# Substitutions in a nanobody designed against a bacterial DUF2442 domain-containing protein

Target sequence: MKLQRFQNTGFTFSLLFADGKTILADLQPLIGAHISEQDLASARIDPDWGCLEFCNGAVDIDPVTLYRYAANRNEAYPPIHR

Starting nanobody: EVQLVESGGGLVQPGGSLRLSCAASGFTDIFYTIAWFRQAPGKEREGVSGIDTDTNIRYYADSVKGRFTISSDNAKNTVYLQMNSLRPEDTAVYYCARLRGPITATLGVSDAEYWGKGTLVTVSS

Here is the predicted structure of the unmutated complex.
């Protein structure tokens, strides 16, 4: 599953995946410990692998992981042990 | 006892591939972060790649991005580093390490709290 397009305001992302679904998700529980609020401006998609990445590609998120997280946003998905 | 055991090192030609394994044991924490470092002769040990075993959020140094892929198999407590398109400058002893904190945009030796003994990778024609 590849990420095709995104838009964000802070940690809130609108994510368009290769299956045509657009999912609105708060990514702070997933990525907030890994990247700073300043680093959010560096968000981009790797065109070859379709992963969401930050900091010129230094940090990335597997698109299957991202899709699974975003798709389960309305469940009691563990609060990633925060 | 906490242990990190690397394997998969060896001699390979430029352009070749190797897969390193880091087998972890003795950890009591539910979540942990594993990273690979390397040290070439006469150089400082440097961060290569890392992965958060809970979220699969990953780090790659600029010099390896696009060539190396890190992954985890949590059922086996093993982290893999797939190294493709190897170059002579990738020659180093590769160390597996457990980090004190989460993956961030930088990876330095001070981030590591436990170290493996290392595995030698030689890239030579």
């Amino acid at each position: 599953m590849k990420l095709q397009r995104f838009q964000n305001t802070g940690f809130t992302f609108s994510l368009l995946f290769a299956d045509g679904k657009t999912i609105l998700a708060d990514l702070q529980p997933l990525i907030g410990a890994h990247i700073s609020e300043q680093d959010l401006a560096s968000a981009r998609i790797d065109p070859d692998w379709g992963c969401l990445e930050f900091c010129n590609g230094a940090v990335d998120i597997d698109p299957v992981t991202l899709y699974r997280y975003a798709a389960n946003r309305n469940e009691a998905y563990p609060p990633i042990h925060r | 006892e906490v242990q990190l055991v690397e394997s998969g090192g060896g001699l390979v030609q430029p352009g070749g591939s190797l897969r390193l394994s880091c087998a972890a044991s003795g950890f009591t924490d539910i979540f942990y972060t594993i990273a690979w470092f390397r040290q070439a002769p006469g150089k400082e040990r440097e961060g290569v790649s890392g992965i958060d075993t809970d979220t699969n959020i990953r780090y790659y140094a600029d010099s390896v991005k696009g060539r190396f892929t890190i992954s985890s198999d949590n059922a086996k407590n093993t982290v893999y580093l797939q190294m493709n398109s190897l170059r002579p400058e990738d020659t180093a002893v590769y160390y597996c390490a457990r980090l004190r904190g989460p993956i961030t945009a930088t990876l330095g030796v001070s981030d590591a709290e436990y170290w493996g003994k290392g595995t030698l990778v030689t890239v030579s024609s």

Residues are numbered sequentially along each chain, not by an antibody numbering scheme. The structures and binding outcomes here are all predictions, with no measured affinities behind them.

The site combines a helical patch of the target, including Leu30, Ile31, Ala33 and His34, with strand residues Ala58 to Ile61. The nanobody's CDR2 loop lies across both, and its Arg58 and framework Tyr60 form backbone hydrogen bonds with the strand. Framework Lys65 makes salt bridges to target Glu53 and Asp60. CDR3 meets target Ala33, His34 and Cys55, while Phe31 in CDR1 touches target His81.

Every substitution is in the nanobody. Each design is built on and compared with the current lead, initially the starting sequence.

## Aspartate 54 to asparagine, isoleucine 57 to alanine and arginine 58 to lysine

Predicted binding is much weaker with these CDR2 substitutions, and the complex has no reliable pose. In the lead, Asp54 makes no steady contact, Ile57 rests against target Leu30, Ile31 and His34, and Arg58 forms a salt bridge with target Asp60. Alanine offers less hydrophobic surface and lysine a different charged tip, but their effects cannot be separated.

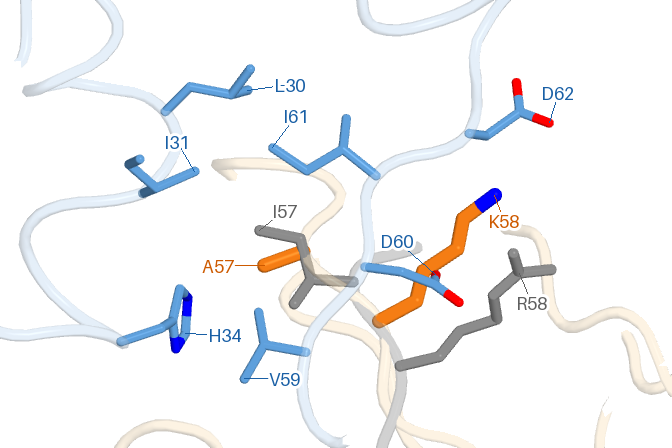
Arginine 58 to lysine and isoleucine 57 to alanine near target Leu30, His34 and Asp60, with old side chains gray, new ones orange and target residues blue. Here and below, any dashes link polar atoms that lie close in one sampled model; some don't hold up in repeat predictions, and the text doesn't count them.

## Alanine 105 to leucine

This design is far less likely to bind, by the model, which cannot place it confidently. Ala105 in CDR3 sits against target Cys55, and leucine may be too bulky for that space.

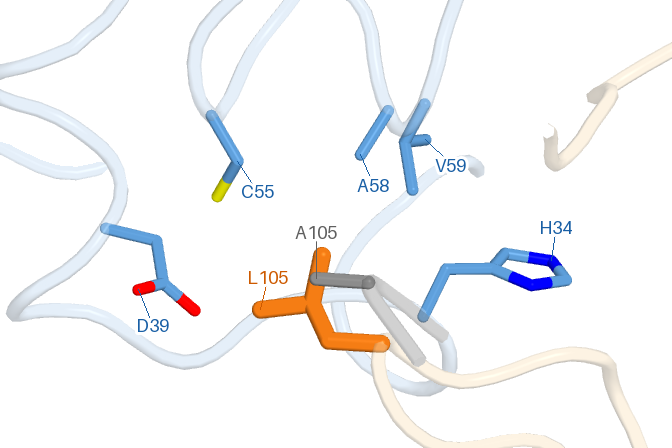
Alanine 105 to leucine beside target Cys55 and Val59.

## Proline 102 to threonine, isoleucine 103 to leucine and alanine 105 to glycine

The result is a large predicted loss, with no dependable pose. In the lead's CDR3, Pro102 touches target Ala33, the Ile103 backbone hydrogen-bonds to target His34, and Ala105 meets target Cys55. Removing proline and adding glycine could loosen the loop, though no single substitution can be blamed.

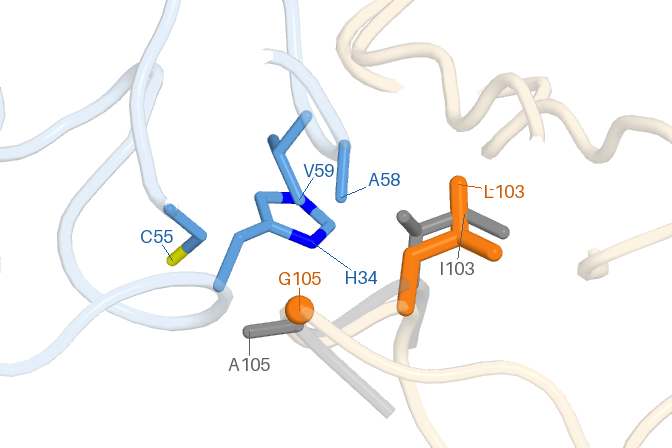
Alanine 105 to glycine and isoleucine 103 to leucine near target His34 and Cys55.

## Alanine 105 to proline

The modelled interaction gets stronger, and this design becomes the current lead. Pro105 keeps alanine's contact with target Cys55 and also reaches target Val59. Its compact ring probably adds nonpolar surface without needing leucine's room, while restraining the CDR3 backbone.

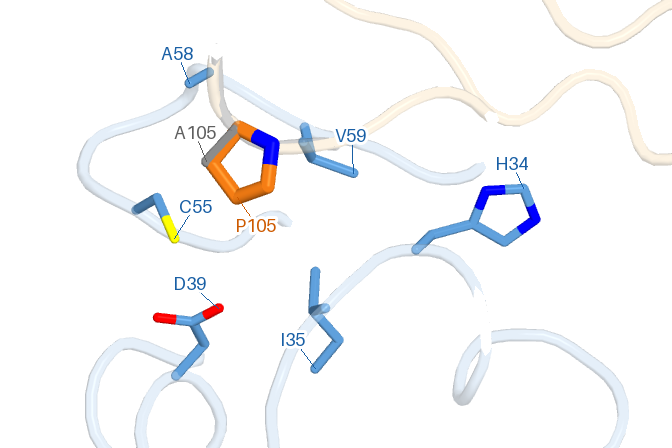
Alanine 105 to proline beside target Cys55 and Val59.

## Aspartate 54 to leucine

Predicted binding is about the same, so the lead is unchanged. Where aspartate has no steady partner, Leu54 touches target Pro78 and Ile80, and nanobody Ile57 picks up target Ile61. Extra hydrophobic contacts do not necessarily bring a predicted gain.

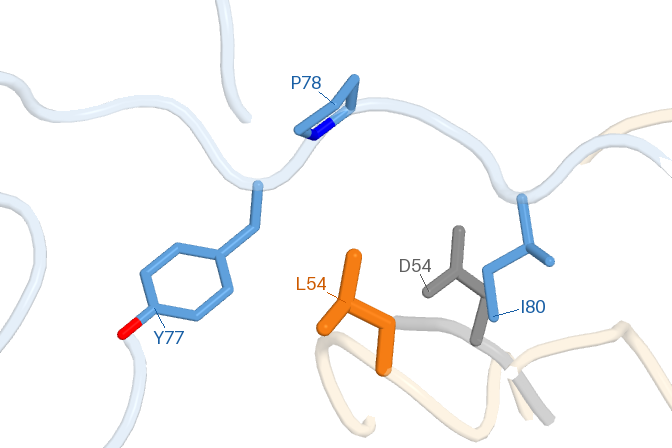
Aspartate 54 to leucine near target Tyr77, Pro78 and Ile80.

## Isoleucine 57 to tyrosine

This design is expected to be a much weaker binder, and its placement is uncertain. Ile57 nestles against target Leu30, Ile31 and His34, a largely nonpolar patch that may not accommodate a big ring with a polar hydroxyl.

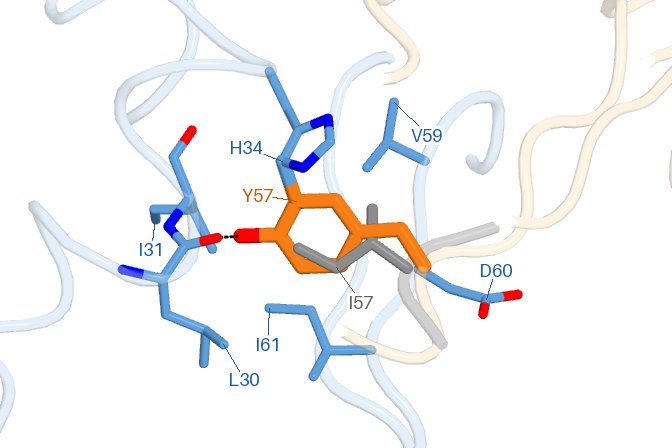
Isoleucine 57 to tyrosine among target Leu30, Ile31, His34 and Ile61.

## Arginine 58 to methionine

The modelled interaction gets weaker, and Arg58 stays. Methionine preserves the backbone hydrogen bond to target Asp60 and the packing against target Asp60 and Asp62, but loses the salt bridge. New contacts from nanobody Asn56 to target Asp62 and nanobody Ile57 to target Ile61 do not compensate. A side chain without a polar tip may be a poor neighbor for these aspartates.

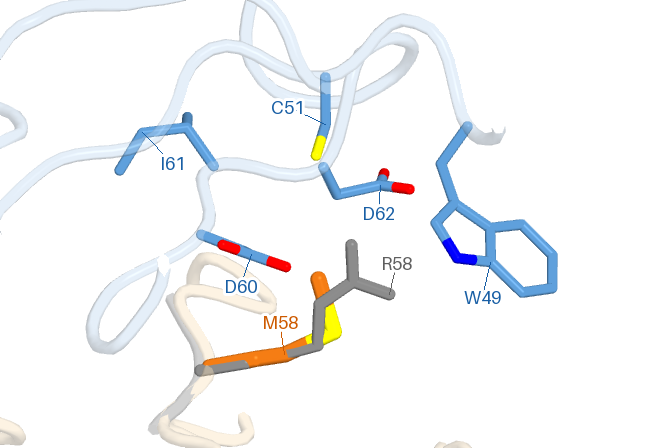
Arginine 58 to methionine beside target Asp60 and Asp62.

## Proline 105 to glycine

Here the predicted loss is large. Gly105 only grazes target Cys55 and Val59, which proline packs against. Nanobody Ile103 gains contact with target Val59, but nanobody Ile57 loses target Leu30. Glycine probably leaves the space underfilled and the loop more mobile.

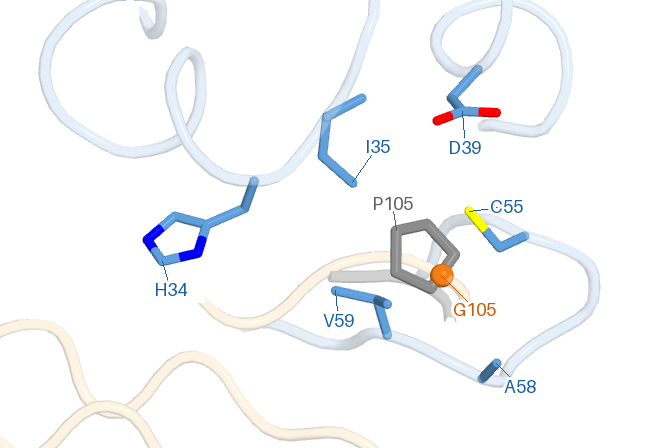
Proline 105 to glycine near target His34, Cys55 and Val59.

## Isoleucine 103 to leucine

Predicted binding is much weaker. The backbone hydrogen bond to target His34 survives, so the contacts do not explain the loss. Isoleucine branches closer to the backbone than leucine and may help shape CDR3.

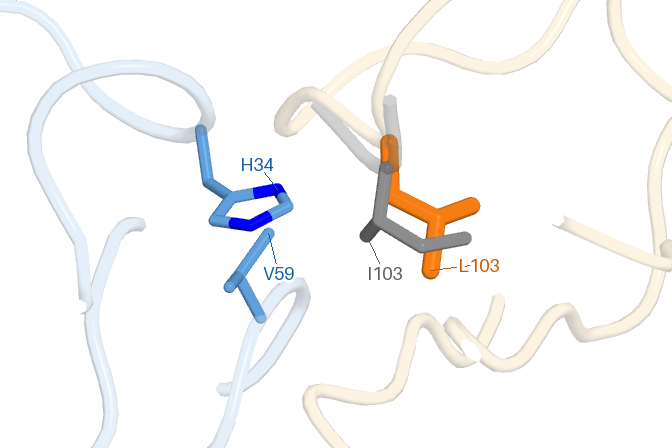
Isoleucine 103 to leucine beside target His34 and Val59.

## Arginine 58 to tryptophan, tyrosine 59 to lysine and threonine 104 to valine

By the model, this design is far less likely to bind, and no trustworthy pose emerges. The substitutions remove Arg58's salt bridge to target Asp60 and the Tyr59 ring that lies against target Ala58. Thr104 in CDR3 only brushes the target. Disturbing adjacent residues along the target strand could be costly, but the cause is unresolved.

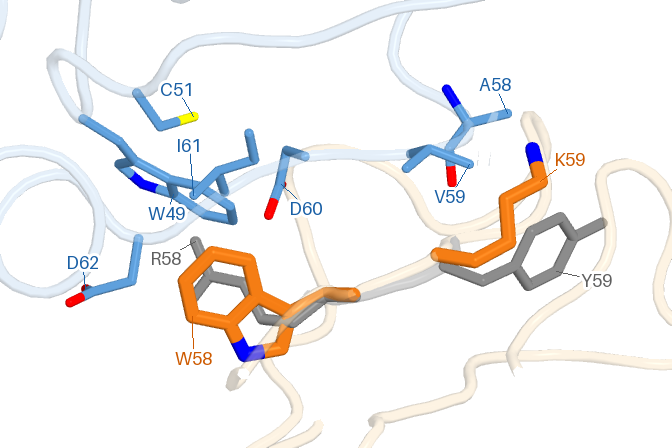
Arginine 58 to tryptophan and tyrosine 59 to lysine, laid onto the lead's pose near target Ala58, Asp60 and Asp62.

## Threonine 55 to lysine

This design is expected to be a stronger binder and takes over as the current lead. Thr55 in CDR2 simply touches target Leu30. Lysine keeps that contact, packs against target His34, and hydrogen-bonds to both His34 and the Leu30 backbone, while its own backbone bonds to target Thr65. Nearby, nanobody Asn56 gains a backbone hydrogen bond with target Asp62, and nanobody Ile57 reaches target Ile61. Lysine's length probably lets its amino group reach acceptors that threonine cannot.

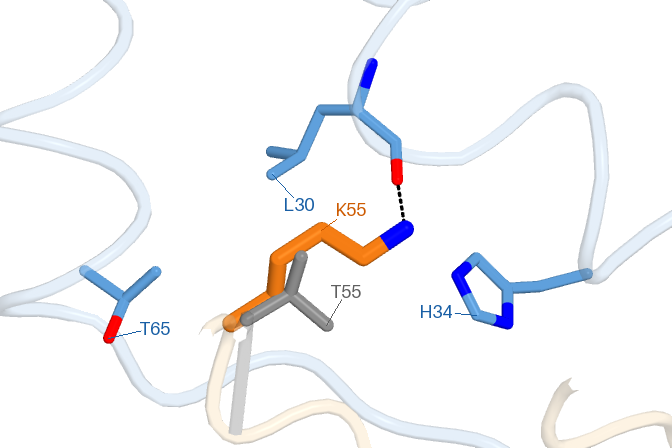
Threonine 55 to lysine near target Leu30, His34 and Thr65.

## Proline 105 to glutamine

The modelled interaction gets much weaker. Gln105 still touches target Cys55 but loses Val59. In CDR2, the hydrogen bonds from Lys55 to the target Leu30 backbone and from Asn56 to target Asp62 also disappear. A flexible, polar side chain seems ill suited here, and may unsettle both loops.

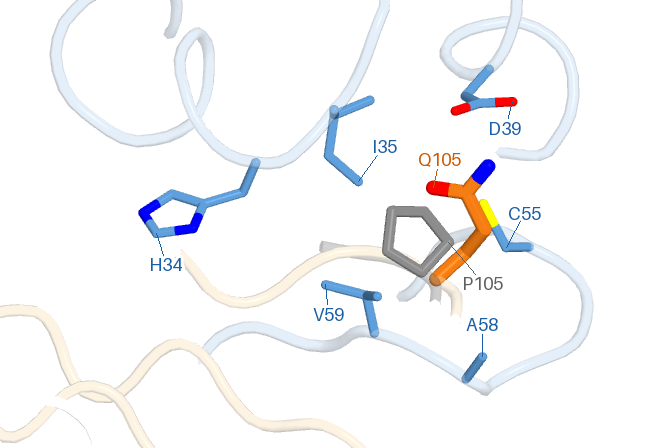
Proline 105 to glutamine beside target Cys55 and Val59.

## Isoleucine 103 to leucine, with Lys55 present

On this lead, the substitution gives weaker predicted binding. The backbone again keeps its hydrogen bond to target His34, leaving no lost contact to blame. The repeated result suggests that side-chain shape matters even between isomers.

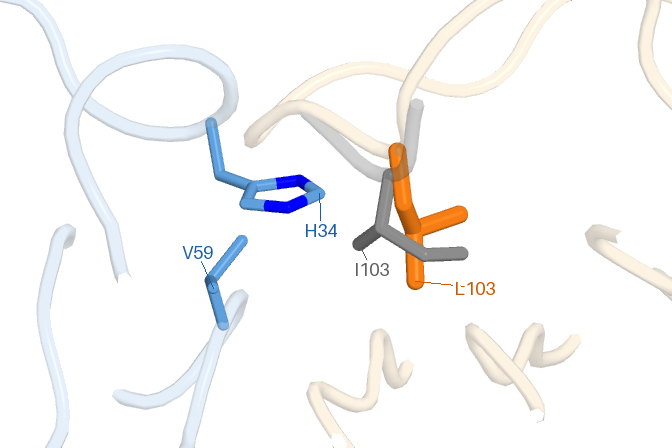
Isoleucine 103 to leucine next to target His34 and Val59.

## Isoleucine 30 to serine

Predicted binding is essentially unchanged, and the lead keeps Ile30. Neither side chain at this CDR1 position contacts the target steadily, which probably explains why a hydrophobic residue can give way to a polar one.

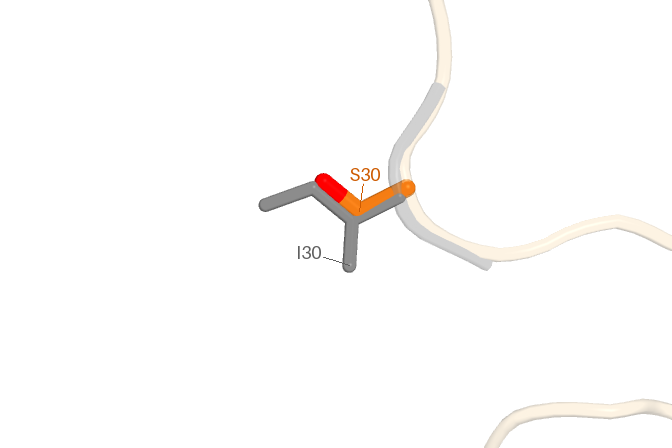
Isoleucine 30 to serine, with no target residue close enough to draw.

## Phenylalanine 31 to histidine, aspartate 54 to leucine and asparagine 56 to tyrosine

Together these give a predicted gain, and all three enter the current lead. Tyr56 keeps the backbone hydrogen bond with target Asp62 and now packs against that residue, giving up asparagine's hydrogen bond to target Thr65. Nanobody Ile103 gains target Val59, while Lys55 loses its packing on target Leu30.

Nanobody positions 31 and 54 have no steady target contact before or after. Tyr56's broad ring is therefore a plausible contributor, especially as Leu54 alone was neutral in an earlier lead, but this design does not isolate it.

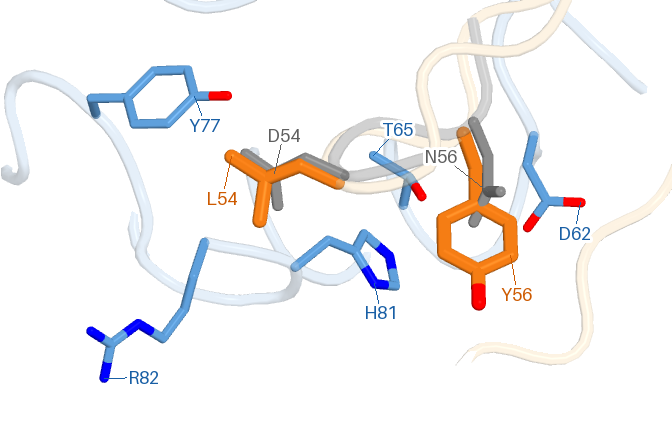
Asparagine 56 to tyrosine and aspartate 54 to leucine near target Asp62, Thr65 and Tyr77.

## Leucine 54 to proline, isoleucine 57 to valine and proline 105 to valine

This combination is expected to be a far weaker binder. Val57 still meets target His34 and Ile61, Val105 still meets target Cys55 and Val59, and position 54 remains without a steady partner. Nanobody Ile103 loses target Val59, which hardly explains so large a change. Adding a proline to CDR2 and removing one from CDR3 may alter the loops' preferred shapes.

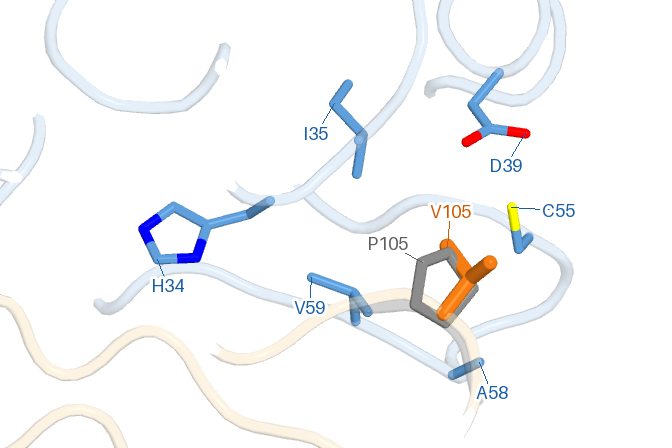
Proline 105 to valine beside target Cys55 and Val59.

## Isoleucine 57 to valine

The modelled interaction holds about level, and Ile57 is retained. Valine is slightly smaller but similarly branched and nonpolar, and keeps the contacts with target His34 and Ile61. The preceding loss therefore probably comes from Pro54, Val105 or the combination.

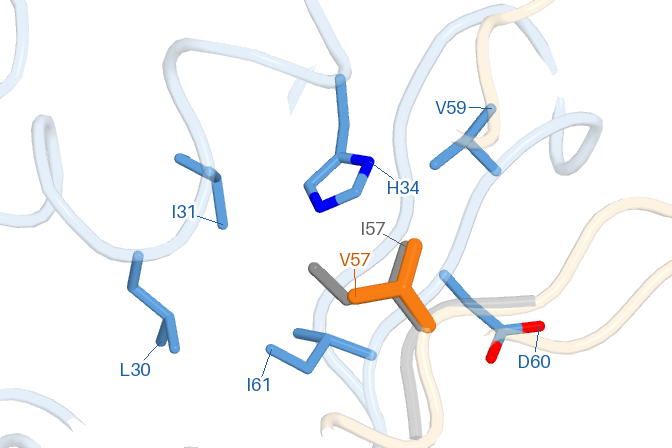
Isoleucine 57 to valine near target His34 and Ile61.

## Arginine 58 to tyrosine

There is no clear predicted gain or loss, so the lead keeps Arg58. Tyrosine preserves the backbone hydrogen bond and packing, but gives up the salt bridges that arginine now makes to target Asp60 and Asp62. Contacts from nanobody Thr69 to target Trp49 and nanobody Ile103 to target Val59 also go. Positive charge thus appears dispensable in this lead. Tyrosine's flat ring and polar tip may stand in for arginine better than methionine did, although the leads differ.

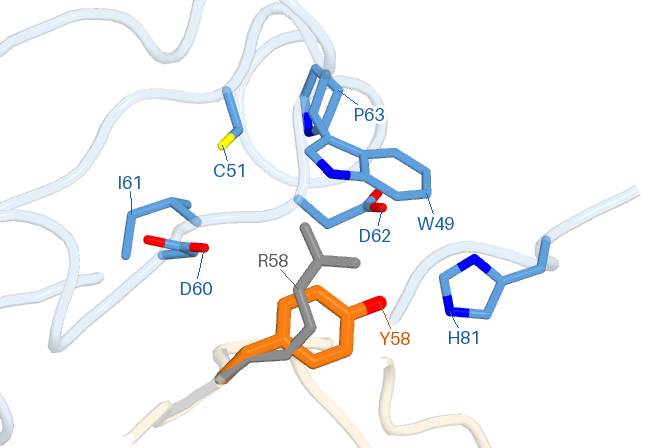
Arginine 58 to tyrosine near target Trp49, Asp60 and Asp62.

## Isoleucine 57 to threonine

Predicted binding is far weaker, and the model settles on no convincing pose. Threonine resembles the tolerated valine in shape but replaces a methyl with a hydroxyl. That polar group is probably unfavorable where Ile57 lies against target His34 and Ile61.

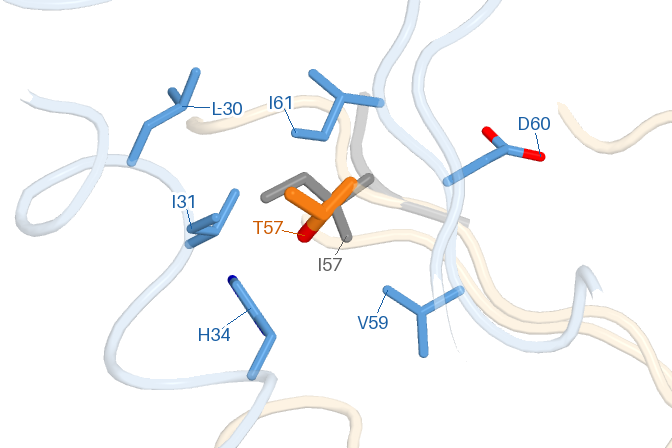
Isoleucine 57 to threonine among target Leu30, His34 and Ile61.

## The resulting design and what the target favors

The best design carries phenylalanine 31 to histidine, aspartate 54 to leucine, threonine 55 to lysine, asparagine 56 to tyrosine and alanine 105 to proline. It is expected to be a much stronger binder than the starting nanobody, and its interface is modelled with confidence.

Final nanobody: EVQLVESGGGLVQPGGSLRLSCAASGFTDIHYTIAWFRQAPGKEREGVSGIDTLKYIRYYADSVKGRFTISSDNAKNTVYLQMNSLRPEDTAVYYCARLRGPITPTLGVSDAEYWGKGTLVTVSS

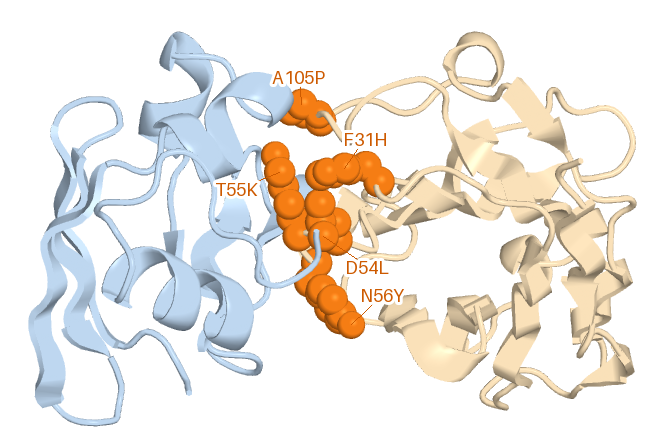
The final complex, with the target pale blue, the nanobody pale orange and side chains that differ from the start shown as orange spheres.

The predictions favor a nanobody whose Tyr56, Arg58 and Tyr60 pair their backbones with target Asp62, Asp60 and Ala58, while framework Lys65 meets the charges of target Glu53 and Asp60. In CDR2, they favor a long hydrogen-bond donor, lysine, at position 55 and a branched hydrophobic residue, isoleucine or valine, at 57. Position 58 accepts arginine or tyrosine, both with a flat group and a polar end.

In CDR3, the modelled preference is for isoleucine at 103, beside target His34 and Val59, and compact, rigid proline at 105, against target Cys55 and Val59. Nanobody positions 30 and 54 appear more forgiving. The predictions argue against tyrosine or threonine at 57, methionine at 58, leucine at 103, and glycine, leucine or glutamine at 105.